# An antibody interface with the helix and strand of PurS

A surface that mixes exposed hydrocarbon with charge poses a double problem: a binder must cover the nonpolar atoms without leaving nearby polar groups buried and unpaired. This site on bacterial PurS, a subunit of phosphoribosylformylglycinamidine synthase, spreads such a mixture across a helix and a strand.

Target sequence: MKIGVRVMPRKEVLDSQGRAVERTLRAHGKNLSHCRVGKYIELEIDEKDRQKALAKATEMCEFALHNPLIETYELEVL

Starting antibody Fv: VH: QVQLVQSGAEVKKPGSSVKVSCKASGGSFSRYPISWVRQAPGQGLEYLGEVFPRSGDTNYNKKFKGRVTITADKSTSTAYMELSSLRSEDTAVYYCARQTLGKGGGNFTIAYWGQGTMVTVSS VL: DVVMTQSPLSLPVTLGQPASISCRSSQSLEYGIVNNALNWFQQRPGQSPRRLIYKASERDSGVPDRFSGSGSGTDFTLKISRVEAEDVGVYYCMQNDHQPLTFGQGTKLEIK

Structure prediction before any mutation:
């Protein structure tokens, strides 16, 4: 089963990648109000049961796929 | 915003069937289960089952064994619940509900409810 | 099936006072390392249910902060810090850890 993980920096945390992208875009005349940069992780889990697949993905996210101090995440079934 | 709009009230005779529709708007239909829950007059809530529209996979409450069929039509973003062999104790408001994952990890759970469809079974 | 037991079933409360509703499950609702698969719904008179809380303590979008959920394992609590007139209705807990999904009997909150 394919499960997507969207990891984003918390709103109150400095996002250095977002700031760098924002500076580059403004330097080339592209106007924007804000930029946040996260990561998207696709998991292929060898599990047909939807509930069991989400449990495994949750364990993976809590183990290593996000830092809860500075990041949040959301799951989706692909 | 997510909205679930159900078909209108129905009056049925014992032994017949009813099919209730639930049209979803305001979000991805195929990626979220649609659940069906009923509430008899003055009573609590009872789960009938669910369908996952992308795959068509279902889970049914075994208390309704063989009497309930839940389907989804992705092309119209509409879920259906059919209850057969109706009895007077099936008189209830039938709700569809959309599940979400919410923040963080975990499993799908009921988040948004339709307006309900009254089904009355009487002689 | 997981049995969900609510207490009290009837809850008269003075306006502006706190209210507390208990929900107990016949099986642990802890899923892996992070989740309590317990939800709270409010049903105002004549309306569809509305989700208040999911994962035992996560407040849904648009739910006032006077509502809070707590608990883990088999024992869960919904608290209203200051009851308002619009809080009248029936409150249900629901577990989503095991199929079929199961609800508590409901707690009817009334202003006395």
């Amino acid at each position: 089963m394919k499960i997507g993980v969207r990891v984003m920096p918390r709103k109150e945390v400095l996002d250095s990648q977002g700031r760098a992208v924002e500076r580059t875009l403004r330097a080339h005349g592209k106007n924007l109000s804000h930029c946040r940069v996260g990561k998207y992780i696709e998991l292929e889990i060898d599990e047909k049961d939807r509930q069991k697949a989400l449990a495994k993905a949750t364990e993976m996210c809590e183990f290593a796929l996000h830092n809860p101090l500075i990041e949040t995440y959301e799951l989706e079934v692909l | 915003q997510v909205q679930l709009v159900q078909s209108g009230a129905e009056v049925k005779k014992p032994g017949s069937s009813v099919k209730v529709s639930c049209k979803a708007s305001g979000g991805s239909f195929s990626r979220y289960p649609i659940s069906w829950v009923r509430q008899a007059p003055g009573q609590g809530l009872e789960y009938l089952g669910e369908v996952f529209p992308r795959s068509g996979d279902t889970n049914y409450n075994k208390k309704f064994k063989g009497r309930v069929t839940i389907t989804a039509d992705k092309s119209t973003s509409t879920a259906y619940m059919e209850l057969s062999s109706l009895r007077s104790e099936d008189t209830a408001v039938y709700y569809c509900a959309r599940q979400t994952l919410g923040k963080g990890g975990g499993n799908f759970t009921i988040a948004y409810w339709g307006q309900g469809t009254m089904v009355t079974v009487s002689s | 099936d997981v049995v969900m037991t609510q207490s009290p079933l009837s809850l008269p409360v003075t306006l502006g006072q706190p209210a507390s509703i208990s929900c107990r499950s016949s099986q642990s609702l802890e899923y892996g390392i992070v989740n309590n698969a317990l939800n709270w719904f409010q049903q105002r008179p004549g309306q569809s249910p509305r989700r208040l809380i999911y994962k035992a303590s996560e407040r849904d979008s648009g739910v006032p902060d006077r509502f809070s959920g707590s608990g883990s394992g088999t024992d869960f609590t919904l608290k209203i810090s200051r009851v308002e007139a619009e809080d009248v209705g029936v409150y249900y807990c629901m577990q989503n850890d095991h199929q079929p999904l199961t609800f508590g009997q409901g707690t009817k909150l009334e202003i006395k």

All structures and outcomes here are computed rather than measured, and real binding may differ. Binder residues carry H: or L: for the heavy or light chain, target residues carry no prefix, and numbering is sequential along each chain.

In the starting design, H:E50 and H:R31 form salt bridges with R50 and E76, respectively. CDR-H3 covers L54, L75 and V77, while CDR-L1 lies along the helix.

## CDR-H3 between strand and helix

In trial 1, the H:G105E + L:H98L variant is predicted to bind less tightly than the start, which remains the working design. The backbone of H:G105 originally hydrogen-bonds to Y73, and L:H98 in CDR-L3 grazes Q51. The variant cannot be placed reliably on the target, so its new contacts are unknown.

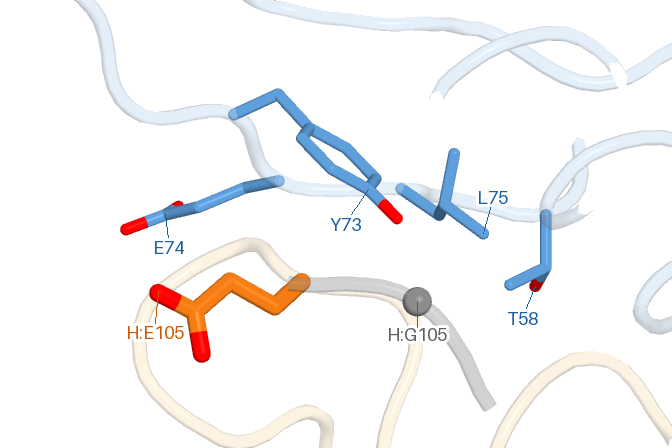
H:G105E is laid onto the earlier pose near T58, Y73 and L75, with the old side chain gray, the new one orange and target residues blue. Throughout, dashed lines are the polar contacts of just the one model drawn; the discussion ignores those that don't recur across predictions.

As a result of H:S55N + H:G104K + L:V34A in trial 2, predicted affinity decreases. Beforehand, H:G104 pairs backbone to backbone with Y73, L:V34 rests against E62, and H:S55 has no lasting contact. Lysine may disfavor a loop shape that glycine allows, but no dependable complex emerges to confirm this.

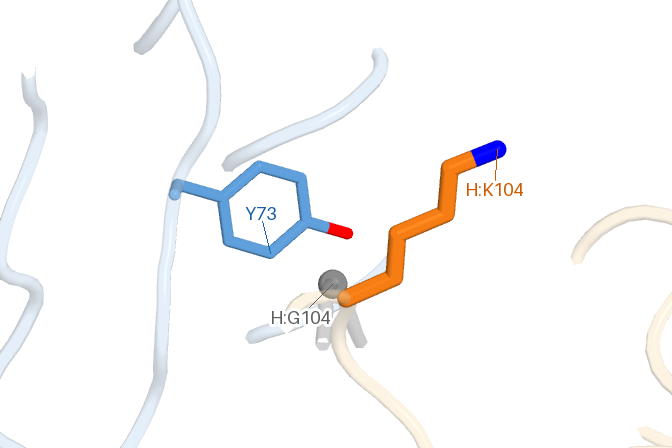
H:G104K is shown beside Y73.

If H:L101E + H:G104M + H:G105T were made, as in trial 3, binding would be expected to suffer. The set puts a carboxylate where leucine covers L54 and L75, and replaces the glycines bonded to Y73. Either buried charge or a strained loop could be responsible; the new geometry is uncertain, and the start is retained.

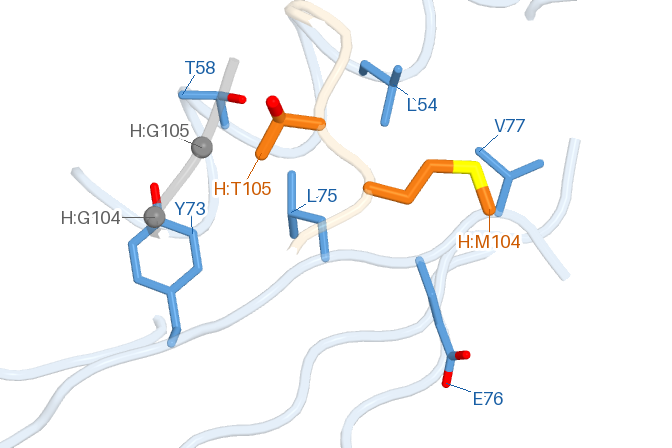
H:G104M and H:G105T are superimposed on the earlier pose near T58, Y73 and L75.

Taken alone, H:N107L in trial 4 is predicted to tighten binding, and the variant becomes the working design. Asparagine at this CDR-H3 position lies against Q51, whereas leucine also reaches L54 and A55. A side chain of similar size without the polar amide probably suits this nonpolar stretch of helix better.

The surrounding contacts also shift. Q51 hydrogen-bonds to the backbones of H:F108 and L:N96 instead of L:D97, a bond to Y73 passes from H:G105 to H:G104, and L:V34 leaves E62.

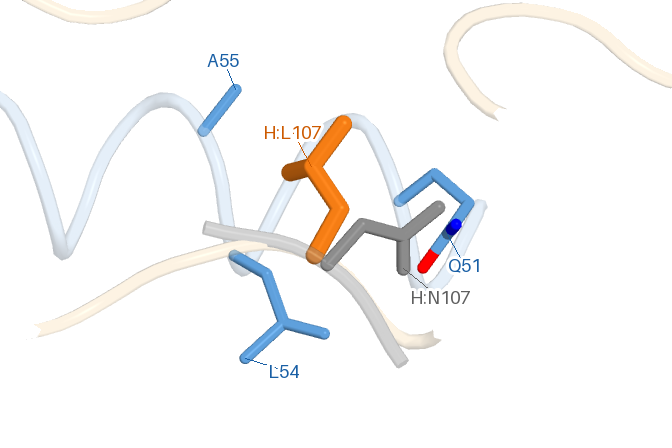
H:N107L is shown with Q51, L54 and A55.

## The helix face and the surroundings of R50

With H:P33G + L:I33G + L:A56I in trial 5, computed affinity falls sharply. In the working design, H:P33 brushes R50, L:I33 leans on E62, and L:A56 makes no stable contact. The glycines remove packing surface and may loosen CDR-H1 and CDR-L1, although the variant gives no trustworthy structure in which to check this.

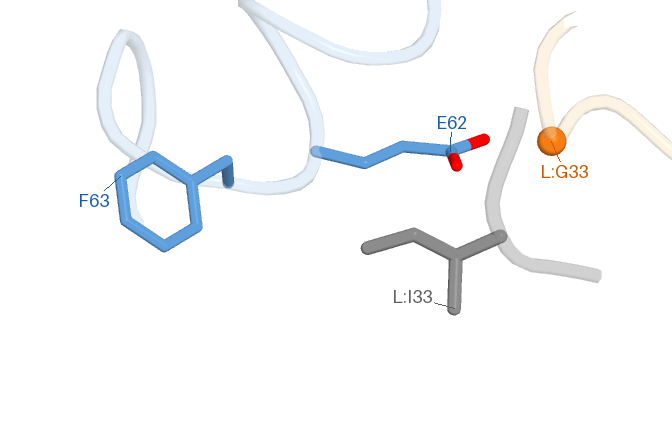
L:I33G is overlaid on the earlier pose beside E62 and F63.

Were H:F52I + H:L101F adopted, as in trial 6, predicted binding would be severely compromised. H:F52 in CDR-H2 covers R50 and V77, and H:L101 fits against L54 and L75. Both replacements are hydrophobic, yet no clear binding mode survives, suggesting that shape matters at one or both positions.

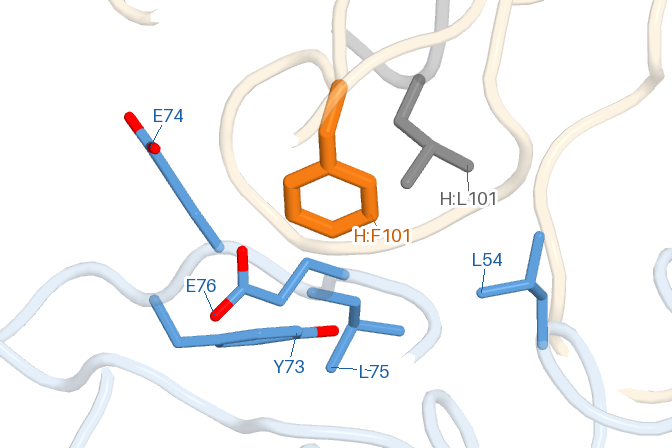
H:L101F is shown near L54, Y73 and L75.

The H:N59Q + H:G106V variant of trial 7 is expected to bind far less tightly than the working design. H:N59 only skims R50, while the backbone of H:G106 hydrogen-bonds to T58. A branched valine could obstruct that close approach, but the new contacts are unresolved and the glutamine may contribute.

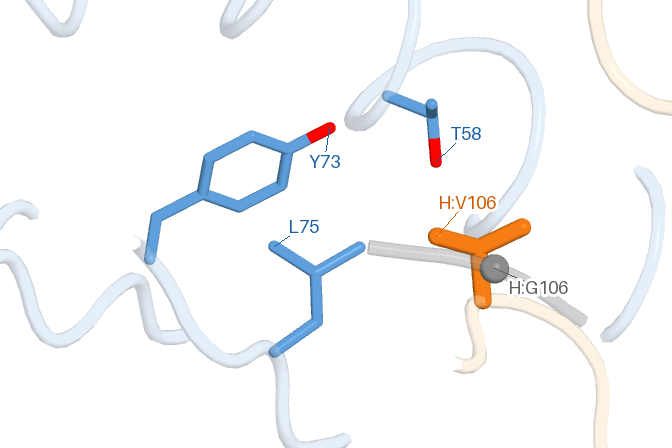
H:G106V is shown with T58, Y73 and L75.

As a result of H:G106F alone in trial 8, modelled affinity drops steeply. The backbone bond to T58 gives way to an ill-defined complex, this time attributable to a single position. Together with the valine result, this suggests that the loop either lacks room for a bulky side chain here or needs the backbone angles available to glycine.

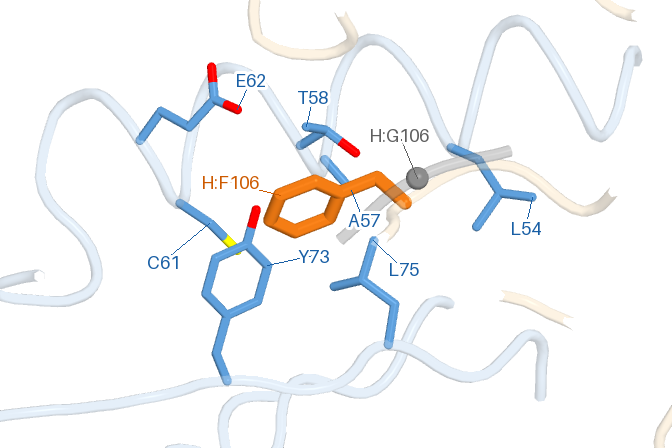
H:G106F is laid onto the earlier pose among L54, T58, C61, Y73 and L75.

If H:P33I + H:G104Y were introduced, as in trial 9, binding would be expected to weaken greatly. H:P33 has little contact with R50, but H:G104 is hydrogen-bonded to Y73 through its backbone. Proline and glycine both have unusual backbone preferences, so altered loop shapes may explain why the variant finds no convincing placement.

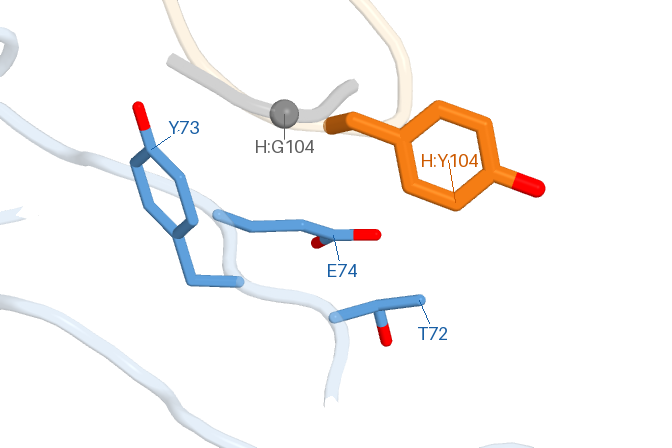
H:G104Y is superimposed on the earlier pose beside T72, Y73 and E74.

On its own, L:G32L in trial 10 is predicted to make binding much weaker. This CDR-L1 glycine scarcely meets E59 and the leucine cannot be located with confidence, so direct contacts do not explain the loss. The added bulk may displace its neighbors L:Y31 and L:I33 from the helix.

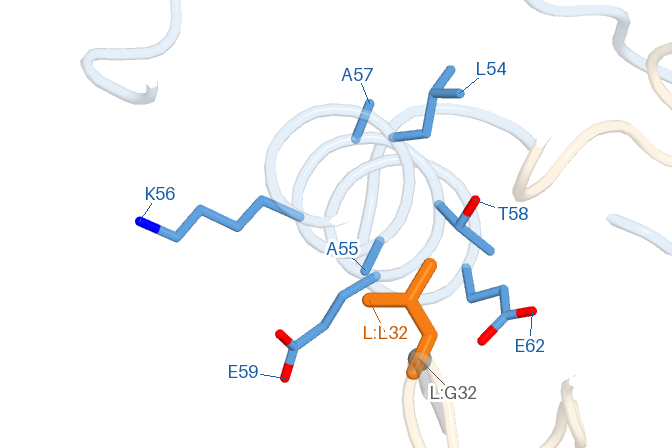
L:G32L is overlaid on the earlier pose near A55, K56, T58 and E59.

## The nonpolar patch and its margins

With H:G105L + H:F108E in trial 11, predicted affinity decreases greatly. H:G105 sits lightly against T58, Y73 and L75, while H:F108 covers L54 and V77 and bonds to Q51 through its backbone. The variant's arrangement is undetermined, but glutamate would presumably be costly to strip of water against this patch.

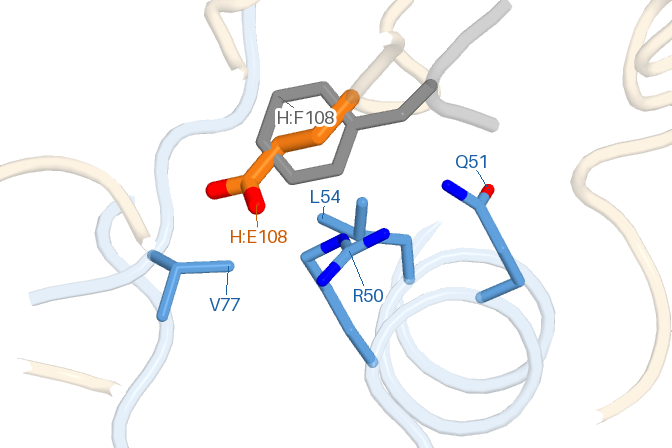
H:F108E is shown with R50, Q51, L54 and V77.

Making H:G105Y + H:F108D in trial 12 would likewise be expected to impair binding severely. The ring over L54 and V77 again becomes an acid, the glycine near Y73 again gains bulk, and no reliable complex results. Because both trials change both positions, neither shows how the penalty is shared.

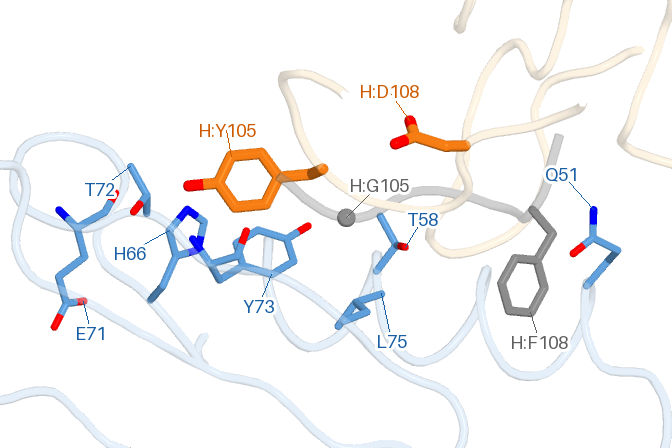
H:G105Y and H:F108D are laid onto the earlier pose with Q51, T58, Y73 and L75.

Taken alone, the H:L107F variant of trial 13 is predicted to bind far less tightly than the working design. Leucine nestles against Q51, L54 and A55, whereas phenylalanine yields no settled interface. Hydrophobicity is apparently not sufficient here, perhaps because a larger, rigid ring does not fit against the helix.

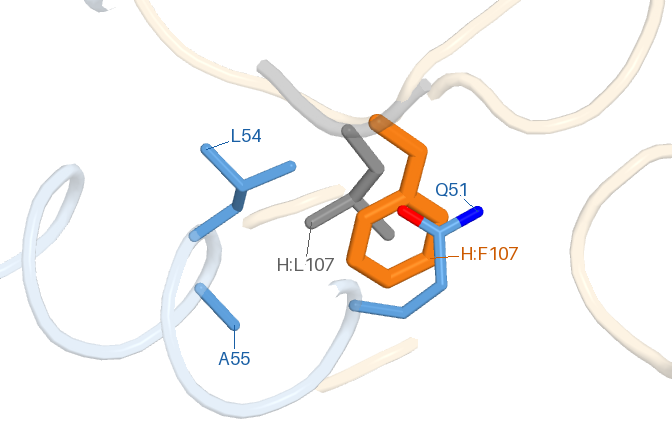
H:L107F is shown beside Q51, L54 and A55.

Following H:R54G + H:G104Y in trial 14, computed affinity falls by a wide margin. Glycine removes the CDR-H2 arginine that hydrogen-bonds to the V77 backbone and lies against L78, while tyrosine replaces the glycine paired with Y73. The new contacts are unclear. Every variant at H:G104 fares worse, though always in company with other substitutions.

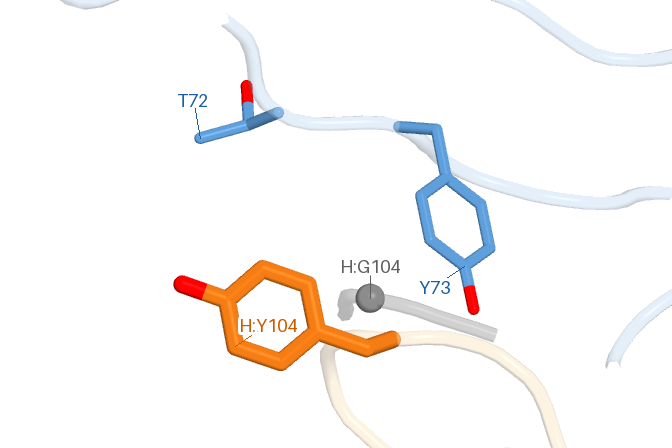
H:G104Y is shown next to T72 and Y73.

Once H:F52D + H:L101I are made in trial 15, predicted binding improves, and both join H:N107L in the working design. Aspartate trades aromatic packing against R50 and V77 for a salt bridge with R50. Isoleucine keeps leucine's partners, L54 and L75, but branches nearer the backbone.

Elsewhere, H:P33 settles against R50, a bond to Y73 returns from H:G104 to H:G105, and L:N96 loses its bond to Q51. This trial alone cannot assign the gain to either substitution.

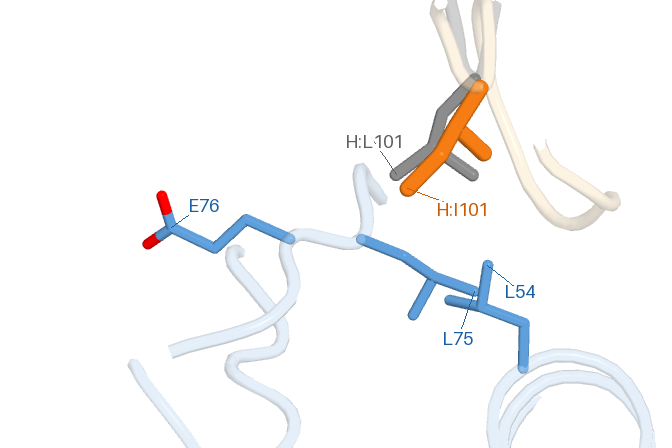
H:L101I is shown with L54, L75 and E76.

By itself, the reversion H:I101L in trial 16 is predicted to loosen binding, so isoleucine stays. Both isomers touch L54 and L75, and the contacts therefore do not explain the difference. The comparison does isolate a preference for isoleucine in this background, possibly because its β-branch steadies the loop or fits the surface more closely.

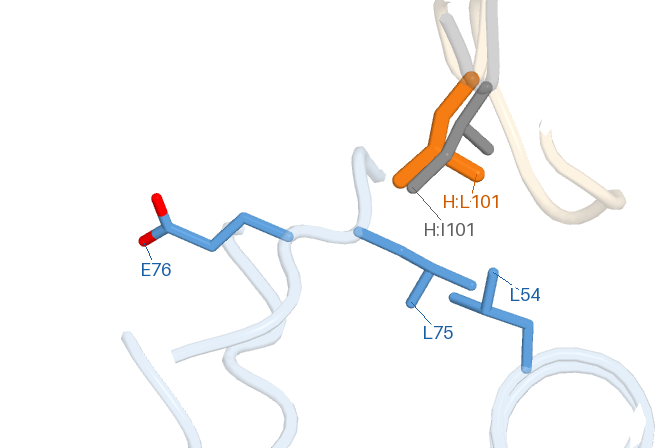
H:I101L is shown against L54, L75 and E76.

## The loops around R50 and Q51

As a result of H:F108Y in trial 17, modelled affinity decreases, and phenylalanine is kept. Tyrosine preserves the packing against R50, L54 and V77 and the backbone bond to Q51, and even adds packing against Q51. No lost contact accounts for the result; the hydroxyl may be partly buried without a good partner.

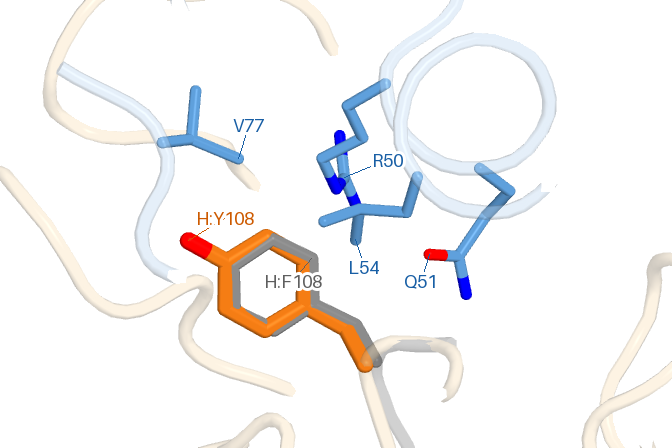
H:F108Y is shown among R50, Q51, L54 and V77.

If H:D52F + L:D97L + L:L101F are made, as in trial 18, binding is expected to improve, and all three are carried forward. H:F52 gives up the aspartate's salt bridge and again covers R50 and V77. In CDR-L3, where neither old residue holds a steady contact, L:F101 now presses against Q51 and L:L97 just reaches it.

H:R54 also gains a salt bridge with E76, while H:L107 closes on L54 and L:Y31 on K56. Fuller enclosure of Q51 is a plausible contributor, but the separate effects of the substitutions are unknown.

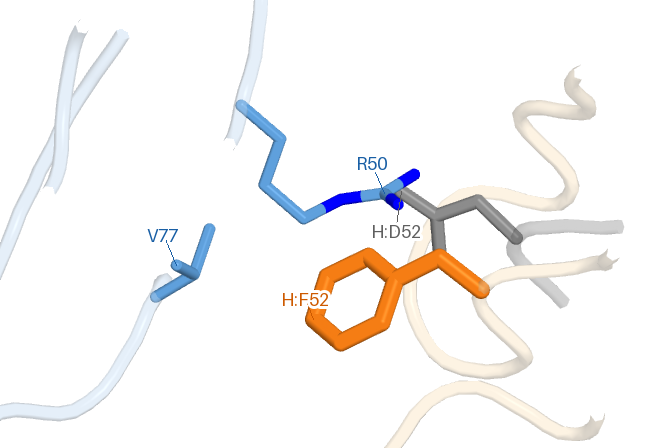
H:D52F is shown beside R50 and V77.

## The interface as a whole

The best design overall is that of trial 18. It differs from the start by H:L101I + H:N107L + L:D97L + L:L101F and is predicted to bind far better, with a confidently modelled interface.

Final sequence: VH: QVQLVQSGAEVKKPGSSVKVSCKASGGSFSRYPISWVRQAPGQGLEYLGEVFPRSGDTNYNKKFKGRVTITADKSTSTAYMELSSLRSEDTAVYYCARQTIGKGGGLFTIAYWGQGTMVTVSS VL: DVVMTQSPLSLPVTLGQPASISCRSSQSLEYGIVNNALNWFQQRPGQSPRRLIYKASERDSGVPDRFSGSGSGTDFTLKISRVEAEDVGVYYCMQNLHQPFTFGQGTKLEIK

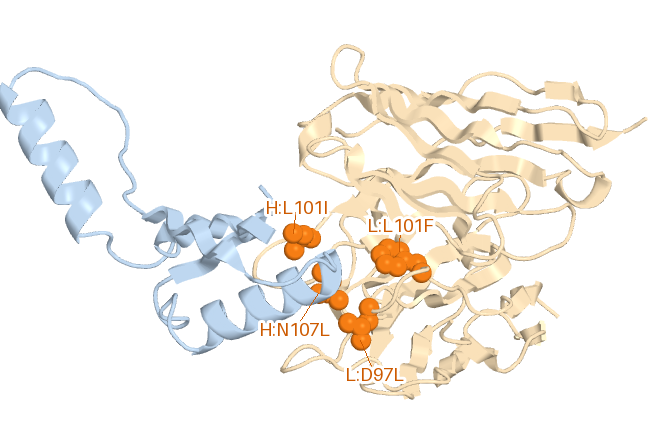
The whole final complex is shown with the target pale blue, the binder pale orange and side chains that differ from the start as orange spheres.

The predictions favor a nonpolar center of specific shape: isoleucine at H:101 against L54 and L75, leucine at H:107 against Q51, L54 and A55, and phenylalanine at H:108 over R50, L54 and V77. Around it, the best design matches the target's charges, with H:E50 facing R50 and both H:R31 and H:R54 facing E76. H:52 can meet R50 with either a ring or a carboxylate. The light chain adds aromatic and aliphatic cover along the helix through L:Y31, L:I33, L:V34 and L:F101.

The predictions also favor glycine where the loops approach the target closely. That evidence is direct at H:106 and L:32, and rests on combined substitutions at H:104 and H:105, whose backbones bond to Y73. Bulk at these positions is best avoided, as are phenylalanine at H:107, tyrosine at H:108 and, with less certainty, acids facing the patch formed by L54, L75 and V77.